# Changing an antibody Fv against a Cylindrospermopsis DUF4351 domain-containing protein

Target sequence: MVIRQLTRRLGELSERRVGQIRQLSVPQLEELAESLLDFRQVSDLEAWLKDAEKSNDLKPQVDIQNGNQLDV

Starting Fv, numbered sequentially along each chain: VH: QVQLVQSGAEVKKPGASVKVSCRASGYISKMDILHWVRQAPGQGLEWMGWSLFGNGLTNYTQKFQGRVTLTTDTSINTAYMELSRLRPDDTAVYYCAREDFRGGGSDRLDPWGQGTLVTVSS VL: QSVLTQPPSASGSPGQSVTISCTGTSNDVRDLDSVSWYQHHPGKAPKLMIYEVSKRPSGVPDRFSGSKSGNTASLTVSGLQAEDEADYYCNSFASNDTVVFGGGTKLTVL

Modelled complex:
Amino acid sequence: MVIRQLTRRLGELSERRVGQIRQLSVPQLEELAESLLDFRQVSDLEAWLKDAEKSNDLKPQVDIQNGNQLDV
Amino acid sequence: QVQLVQSGAEVKKPGASVKVSCRASGYISKMDILHWVRQAPGQGLEWMGWSLFGNGLTNYTQKFQGRVTLTTDTSINTAYMELSRLRPDDTAVYYCAREDFRGGGSDRLDPWGQGTLVTVSS
Amino acid sequence: QSVLTQPPSASGSPGQSVTISCTGTSNDVRDLDSVSWYQHHPGKAPKLMIYEVSKRPSGVPDRFSGSKSGNTASLTVSGLQAEDEADYYCNSFASNDTVVFGGGTKLTVL
Repeated sequence: MVIRQLTRRLGELSERRVGQIRQLSVPQLEELAESLLDFRQVSDLEAWLKDAEKSNDLKPQVDIQNGNQLDV
Repeated sequence: QVQLVQSGAEVKKPGASVKVSCRASGYISKMDILHWVRQAPGQGLEWMGWSLFGNGLTNYTQKFQGRVTLTTDTSINTAYMELSRLRPDDTAVYYCAREDFRGGGSDRLDPWGQGTLVTVSS
Repeated sequence: QSVLTQPPSASGSPGQSVTISCTGTSNDVRDLDSVSWYQHHPGKAPKLMIYEVSKRPSGVPDRFSGSKSGNTASLTVSGLQAEDEADYYCNSFASNDTVVFGGGTKLTVL
């Protein structure tokens, strides 16, 4: 779903970007689905992915509805 | 600021395999993509493949399909390139390089490892 | 044979400008929107000089510039210096998400 929405908005995504997106947790995919509404070009996606990389996303995020805990 | 440090030179006989390591010093994430490029004596740079560090997704040039295996070990920030059924014309310097994807479609390779000489001779 | 075609050699005298071309010869690489250029001195790792056609990474002097027109990208080295003598490779990603290098150009400083 998210990849199809990104493709409509930005055009064809590279295999590397698709591979990166498929590593995202469900909460991260939900955040991306909201943020992509503001994307105008592929570089907006790349910046979003870089920020997700920086925000201590080395650890899996816990689903908000299963608990209100984000990884410490 | 990432540095890529590769394993040392190797001498192999035809038919053997070689496994070259590429260890990142500094930060590397599951989102990073590592490329492998070689240069045989008197030849240009030849791309071999890439691996996505976090989940091991790979893409190989057709020439090396079936002989090259790219793997990663996230616990020690290391990527590996294994080349099997070595031939004398596999003698080359093998480089790893990180794809820097930040900012505006940046399909660029930076930094590069120092290179690993693999010599294949009988 | 590379699908990115470069002249095998180029030369110039110190202080002059030299331009190295890189032409996409297949549909996979012909628009060249993401071309990068690498400098390679023998015995050292390749060094990124230009990315995204015309952008310079930090630490690369502004005498290195890039451009494109049609299916040809160009690297221009102005104010040529002895240390610029090296091999230069263009690079692009192909449509199947693979990477292509040009055949390389040996730049000689006379």

All structures and effects were computed, not measured in experiments.

## VH Gly104Tyr

VH Gly104, in CDR-H3, only grazed target Ser43 and Glu46. Tyrosine here was predicted to diminish binding, so the starting design remained the running best. The ring packed on target Lys50, but the pose shifted and VH Glu99 lost its salt bridge to target Arg17. The loop may have had little room for such bulk.

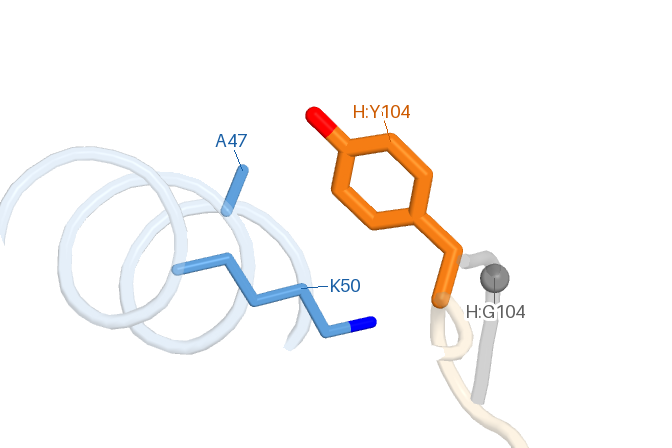
VH Gly104Tyr near target Ala47 and Lys50, with the old side chain gray, the new one orange and target residues blue. Here and below, any dashes link polar atoms that lie close in one sampled model; a bond that most other predictions lack is treated as absent in the text.

## VH Arg102Thr

VH Arg102, also in CDR-H3, lay against target Lys50. The change to threonine was expected to help, and this mutant became the running best. Thr102 only brushed target Glu53, while VH Phe101 gained packing on target Glu46. A shorter side chain may have let its aromatic neighbor settle.

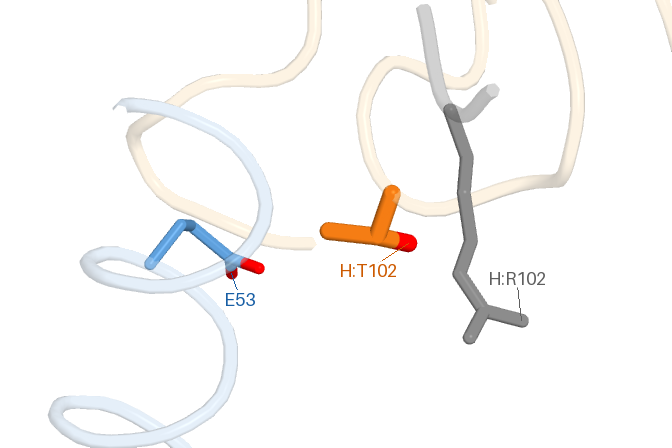
VH Arg102Thr with target Glu53.

## VL Phe93Leu

In CDR-L3, VL Phe93 packed on target Arg16. Leucine was expected to hurt and was not kept. It scarcely reached Arg16, and VH Glu99 also lost its packing there. An aromatic face probably suited the flat, charged end of arginine better than a branched aliphatic group did.

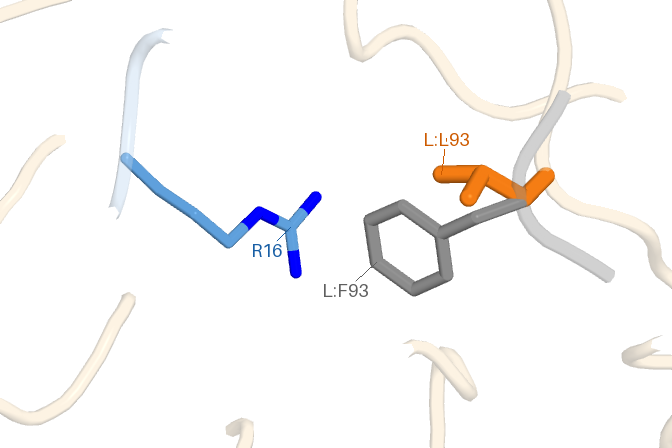
VL Phe93Leu with target Arg16.

## VL Asp31Arg + Ser34His

Neither of these CDR-L1 residues had a lasting contact with the target. Together, the changes were predicted to boost binding, and both joined Thr102 in the running best. The new residues made no steady contact either, so the contacts did not explain the gain, and neither change could be credited alone.

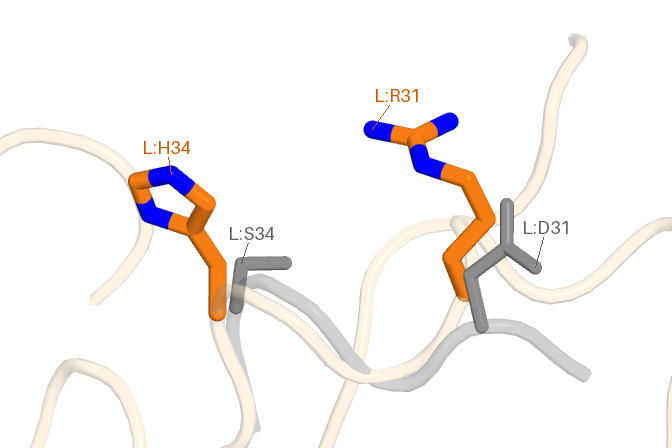
VL Asp31Arg + Ser34His, with no target residue near enough to draw.

## VL Asp97Ser

VL Asp97, in CDR-L3, packed on target Ser14, Glu15 and Arg16, hydrogen-bonded to the backbone of the latter two, and formed a salt bridge with Arg16. Serine was predicted to diminish binding sharply and was dropped. It made only glancing contact with these residues. A carboxylate probably fitted well because it could both accept backbone hydrogen bonds at the start of a helix and pair with arginine.

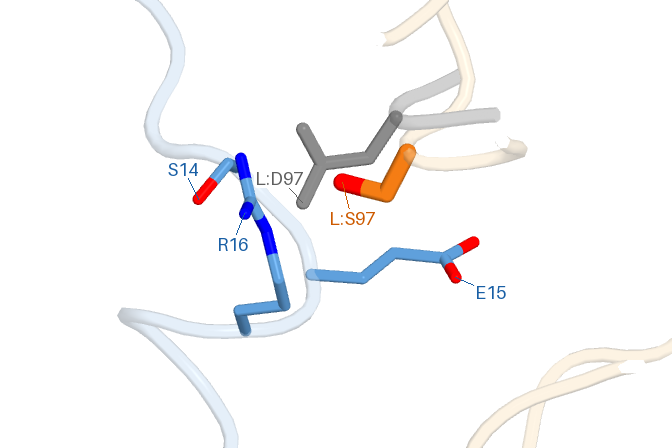
VL Asp97Ser with target Ser14, Glu15 and Arg16.

## VH Lys30His + VH Met31Val + VL Phe93Asp

In CDR-H1, the backbones of VH Lys30 and Met31 hydrogen-bonded to target Gln23 and Gln20, respectively. Both residues packed on target Glu53, and Met31 also on Gln20. VL Phe93 rested on target Arg16. The combination was expected to hurt badly, leaving the running best unchanged.

Val31 kept the methionine's contacts and His30 hydrogen-bonded to target Gln23 and Asn56, but the pose shifted. Asp93, like the earlier leucine, hardly met Arg16. Losing the ring may again have mattered, although this mutant did not isolate it.

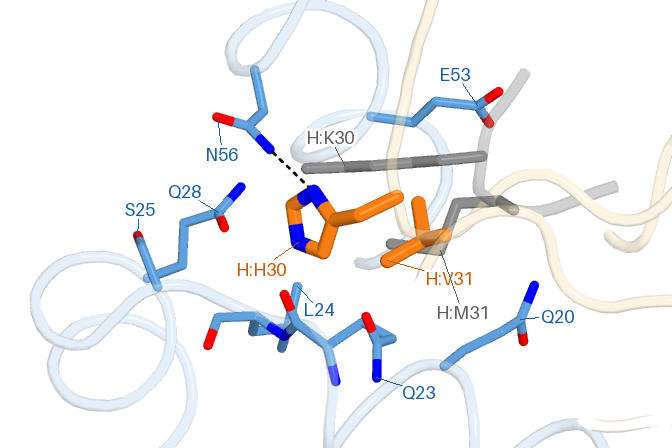
VH Lys30His + Met31Val with target residues including Gln20, Gln23, Glu53 and Asn56.

## VH Leu57Ser + Phe101Ile + Thr102Trp

VH Leu57, in CDR-H2, skimmed target Glu15 and Gly19. VH Phe101 packed across target Arg17, Gln20, Glu46, Leu49 and Lys50, and VH Thr102 now rested on target Lys54. This mutant was predicted to bind far more weakly and was set aside. Trp102 packed on target Lys50 and Glu53, but Ser57 had no steady contact and Ile101 only grazed Gln20. Loss of the broad phenylalanine contact was a plausible contributor.

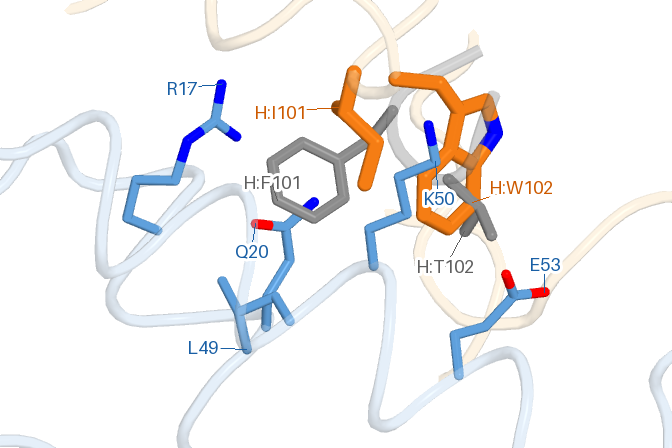
VH Phe101Ile + Thr102Trp with target Arg17, Gln20, Leu49, Lys50 and Glu53.

## VH Phe101Glu + Ser106Asp

VH Phe101 spanned the target's helical surface from Arg17 to Lys50, while VH Ser106 lightly touched target Arg17. The pair was expected to hurt severely and was discarded. No reliable pose emerged, so new contacts could not be assigned. A charge may have been poorly tolerated beside target Leu49 and Glu46.

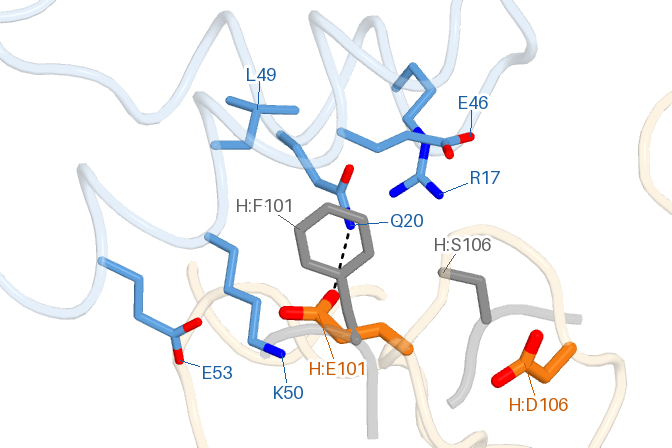
VH Phe101Glu + Ser106Asp with target residues including Arg17, Glu46, Leu49 and Lys50.

## VH Ser29Tyr + Phe101Val

VH Ser29, in CDR-H1, packed on and hydrogen-bonded to target Glu53, and VH Phe101 held its broad patch. A large drop in binding was predicted, and the running best stood. Tyr29 kept the packing without the hydrogen bond, while Val101 packed only on target Glu46. Valine was probably too small to replace the ring, though the tyrosine may have shared the cost.

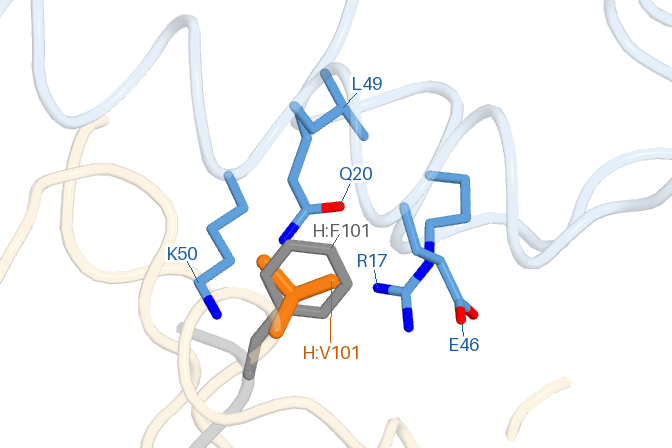
VH Phe101Val with target Arg17, Gln20, Glu46, Leu49 and Lys50.

## VH Asn55Phe

VH Asn55, in CDR-H2, packed on target Gln23 and hydrogen-bonded to it through its own backbone. Phenylalanine was expected to hurt greatly and was not retained. The packing survived, but the backbones of both position 55 and VH Gly54 lost their bonds to Gln23. Asparagine, which readily fits tight turns, may have supported the necessary loop shape.

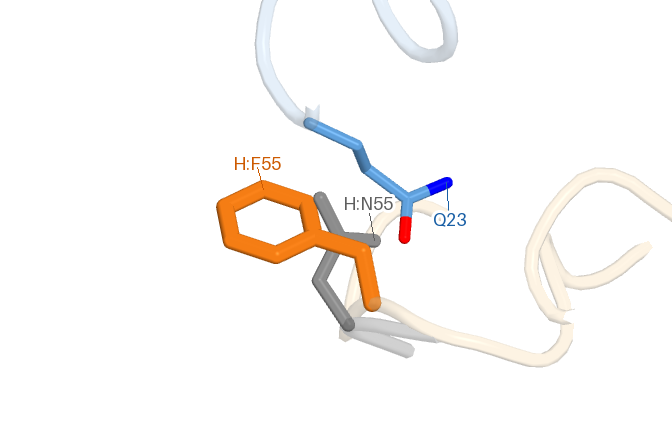
VH Asn55Phe with target Gln23.

## VH Leu52Pro

VH Leu52, in CDR-H2, lay on target Gly19, Gln20 and Gln23. With proline, predicted binding diminished steeply, and leucine stayed. Pro52 barely reached Gln23, and VH Asn55 lost its packing there. Leucine probably filled the space that the side-chain-free Gly19 left on the helix.

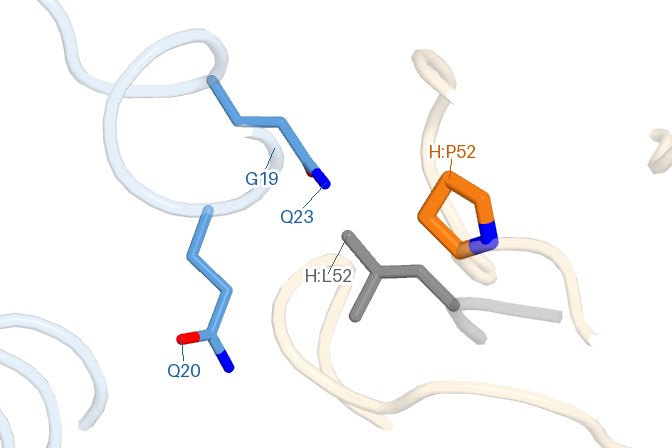
VH Leu52Pro with target Gly19, Gln20 and Gln23.

## VH Leu52Trp

The same VH leucine, seated over target Gly19, was next changed to tryptophan. This was expected to hurt considerably and was rejected. The mutant had no dependable pose. Taken with proline, the result suggested a snug site that needed a medium-sized hydrophobic group.

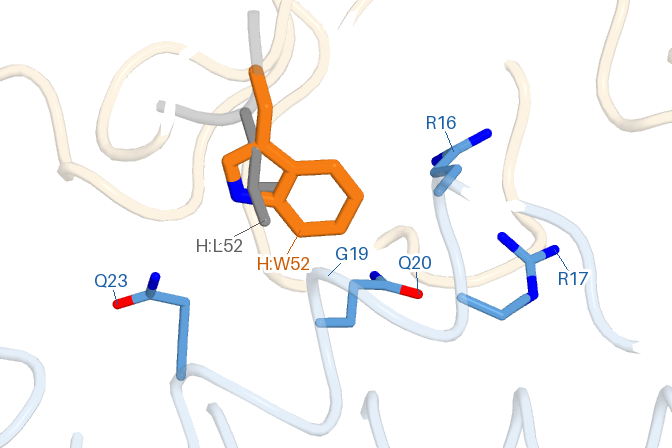
VH Leu52Trp with target Arg16, Arg17, Gly19, Gln20 and Gln23.

## VH Tyr27Asn

VH Tyr27, in CDR-H1, hydrogen-bonded to target Glu53. Asparagine was predicted to diminish binding, so the running best held. Asn27 had no lasting target contact, and VH Asp32 came near the like-charged Glu53. The new side chain was probably too short to reach the carboxylate.

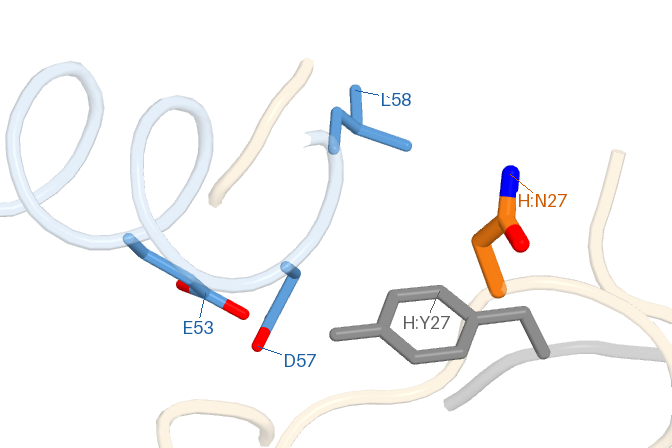
VH Tyr27Asn with target Glu53, Asp57 and Leu58.

## VH Ser29Lys + Lys30Glu + Trp50Tyr

VH Ser29 and Lys30 both packed on target Glu53, with Ser29 hydrogen-bonding to it and the Lys30 backbone to target Gln23. VH Trp50, in CDR-H2, covered target Glu15 and Arg16. These changes were expected to hurt heavily and were not carried forward. Lys29 packed on Glu53 without a salt bridge, and Glu30 added a backbone bond to Glu53 but brought a like charge close. Tyr50 packed only on Arg16. Repulsion and lost coverage may both have contributed.

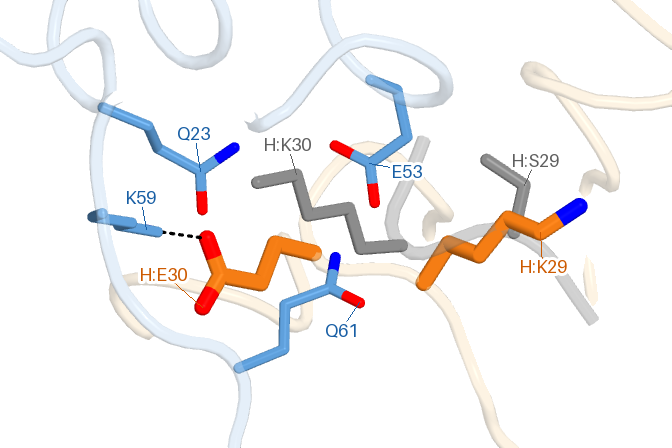
VH Ser29Lys + Lys30Glu with target Gln23, Glu53, Lys59 and Gln61.

## VH Met31Ser + VH Gly104Gln + VL Asp97Trp

VH Met31 engaged target Gln20 and Glu53, VH Gly104 grazed target Lys50, and VL Asp97 gripped target Ser14 through Arg16. Predicted binding fell sharply, and the mutant was dropped. No trustworthy pose was found. The earlier serine result made loss of Asp97 a likely factor, without excluding the other changes.

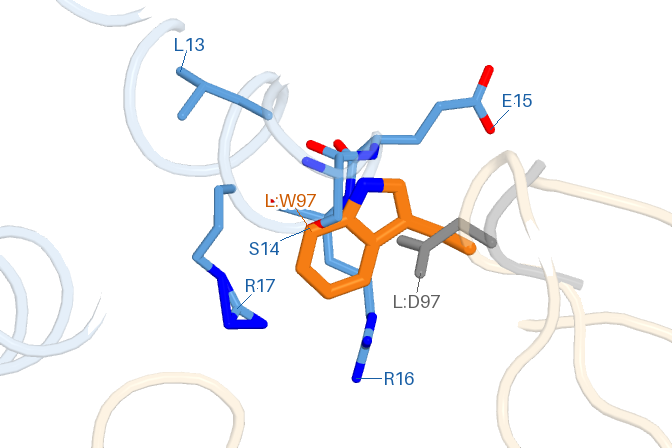
VL Asp97Trp, laid onto the earlier pose, with target Leu13 through Arg17.

## VH Thr102Arg

VH Thr102, which rested on target Lys54, was returned to arginine. The reversal was predicted to diminish binding greatly, so threonine remained. Arg102 formed a salt bridge with target Glu53, but VH Asp32 approached that glutamate and VH Gly54 lost its backbone bond to target Gln23. Both comparisons favored threonine, perhaps because arginine fitted poorly near target Lys50 and Lys54.

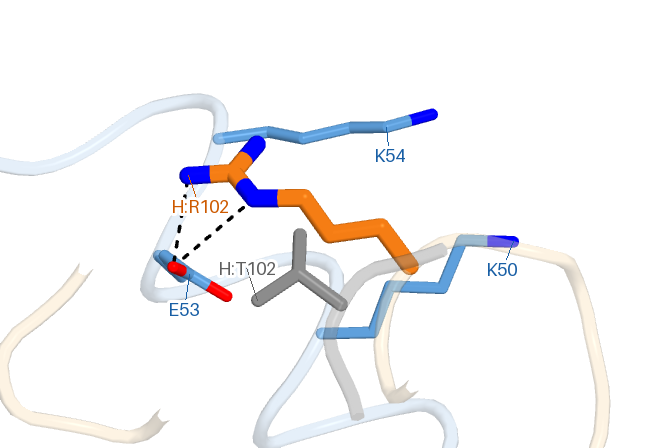
VH Thr102Arg with target Lys50, Glu53 and Lys54.

## VH Tyr27Arg + Ser29Pro + Leu57Ala

VH Tyr27 and Ser29 each hydrogen-bonded to target Glu53, while VH Leu57 lightly touched target Glu15 and Gly19. The combination was predicted to boost binding and became the running best. Arg27 formed salt bridges with target Glu53 and Asp57, Pro29 packed on Glu53, and Ala57 only brushed Gly19. The VH Lys30 backbone also gained a bond to Glu53. Charge pairing and a stiffer loop were plausible reasons, but no change was tested alone.

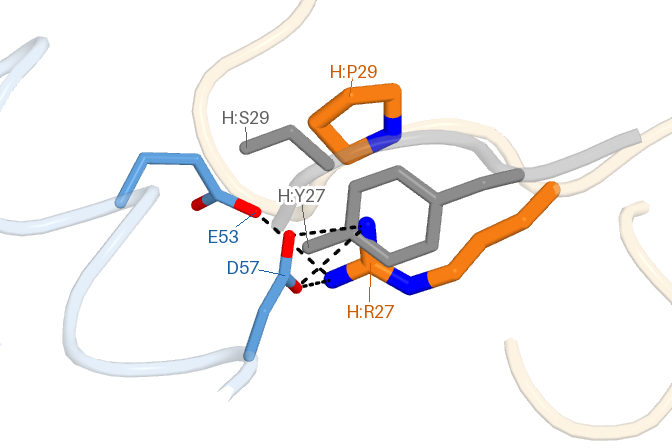
VH Tyr27Arg + Ser29Pro with target Glu53 and Asp57.

## What the predictions favored

The best design overall carried VH Tyr27Arg + Ser29Pro + Leu57Ala + Arg102Thr and VL Asp31Arg + Ser34His. It had a confidently modelled interface and was predicted to bind far better than the starting Fv.

Final sequence: VH: QVQLVQSGAEVKKPGASVKVSCRASGRIPKMDILHWVRQAPGQGLEWMGWSLFGNGATNYTQKFQGRVTLTTDTSINTAYMELSRLRPDDTAVYYCAREDFTGGGSDRLDPWGQGTLVTVSS VL: QSVLTQPPSASGSPGQSVTISCTGTSNDVRRLDHVSWYQHHPGKAPKLMIYEVSKRPSGVPDRFSGSKSGNTASLTVSGLQAEDEADYYCNSFASNDTVVFGGGTKLTVL

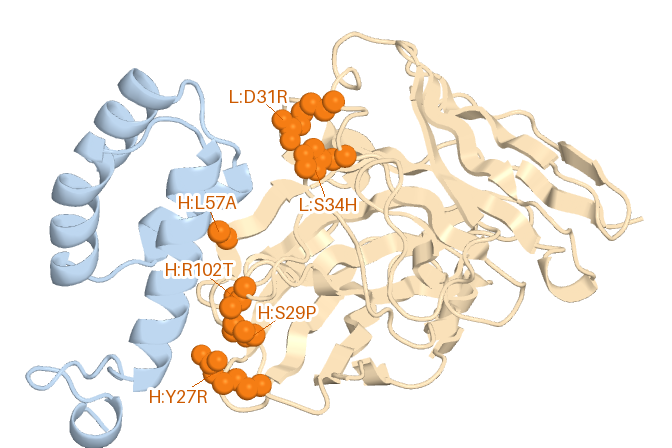
The final complex, with the target pale blue, the binder pale orange and side chains that differ from the start as orange spheres.

Around target Arg16, the predictions favored both acids and aromatic rings. VL Asp97 and Phe93 were each supported by a single change, while VH Trp50, Glu99 and Asp107 completed the modelled site. At target Gly19 through Gln23, they favored the medium-sized VH Leu52 and the backbone bonding of VH Asn55. The patch around target Leu49 appeared to want the ring of VH Phe101, though it was only ever replaced alongside other changes, with a small threonine next to it at 102. Target Glu53 and Asp57 appeared to suit a long, positive side chain at VH 27.

The predictions argued against shortening the side chains that held target Arg16, and against bulky replacements at VH 52, 55 or 104. They also disfavored arginine at VH 102 and, less certainly, extra negative charge near target Glu53.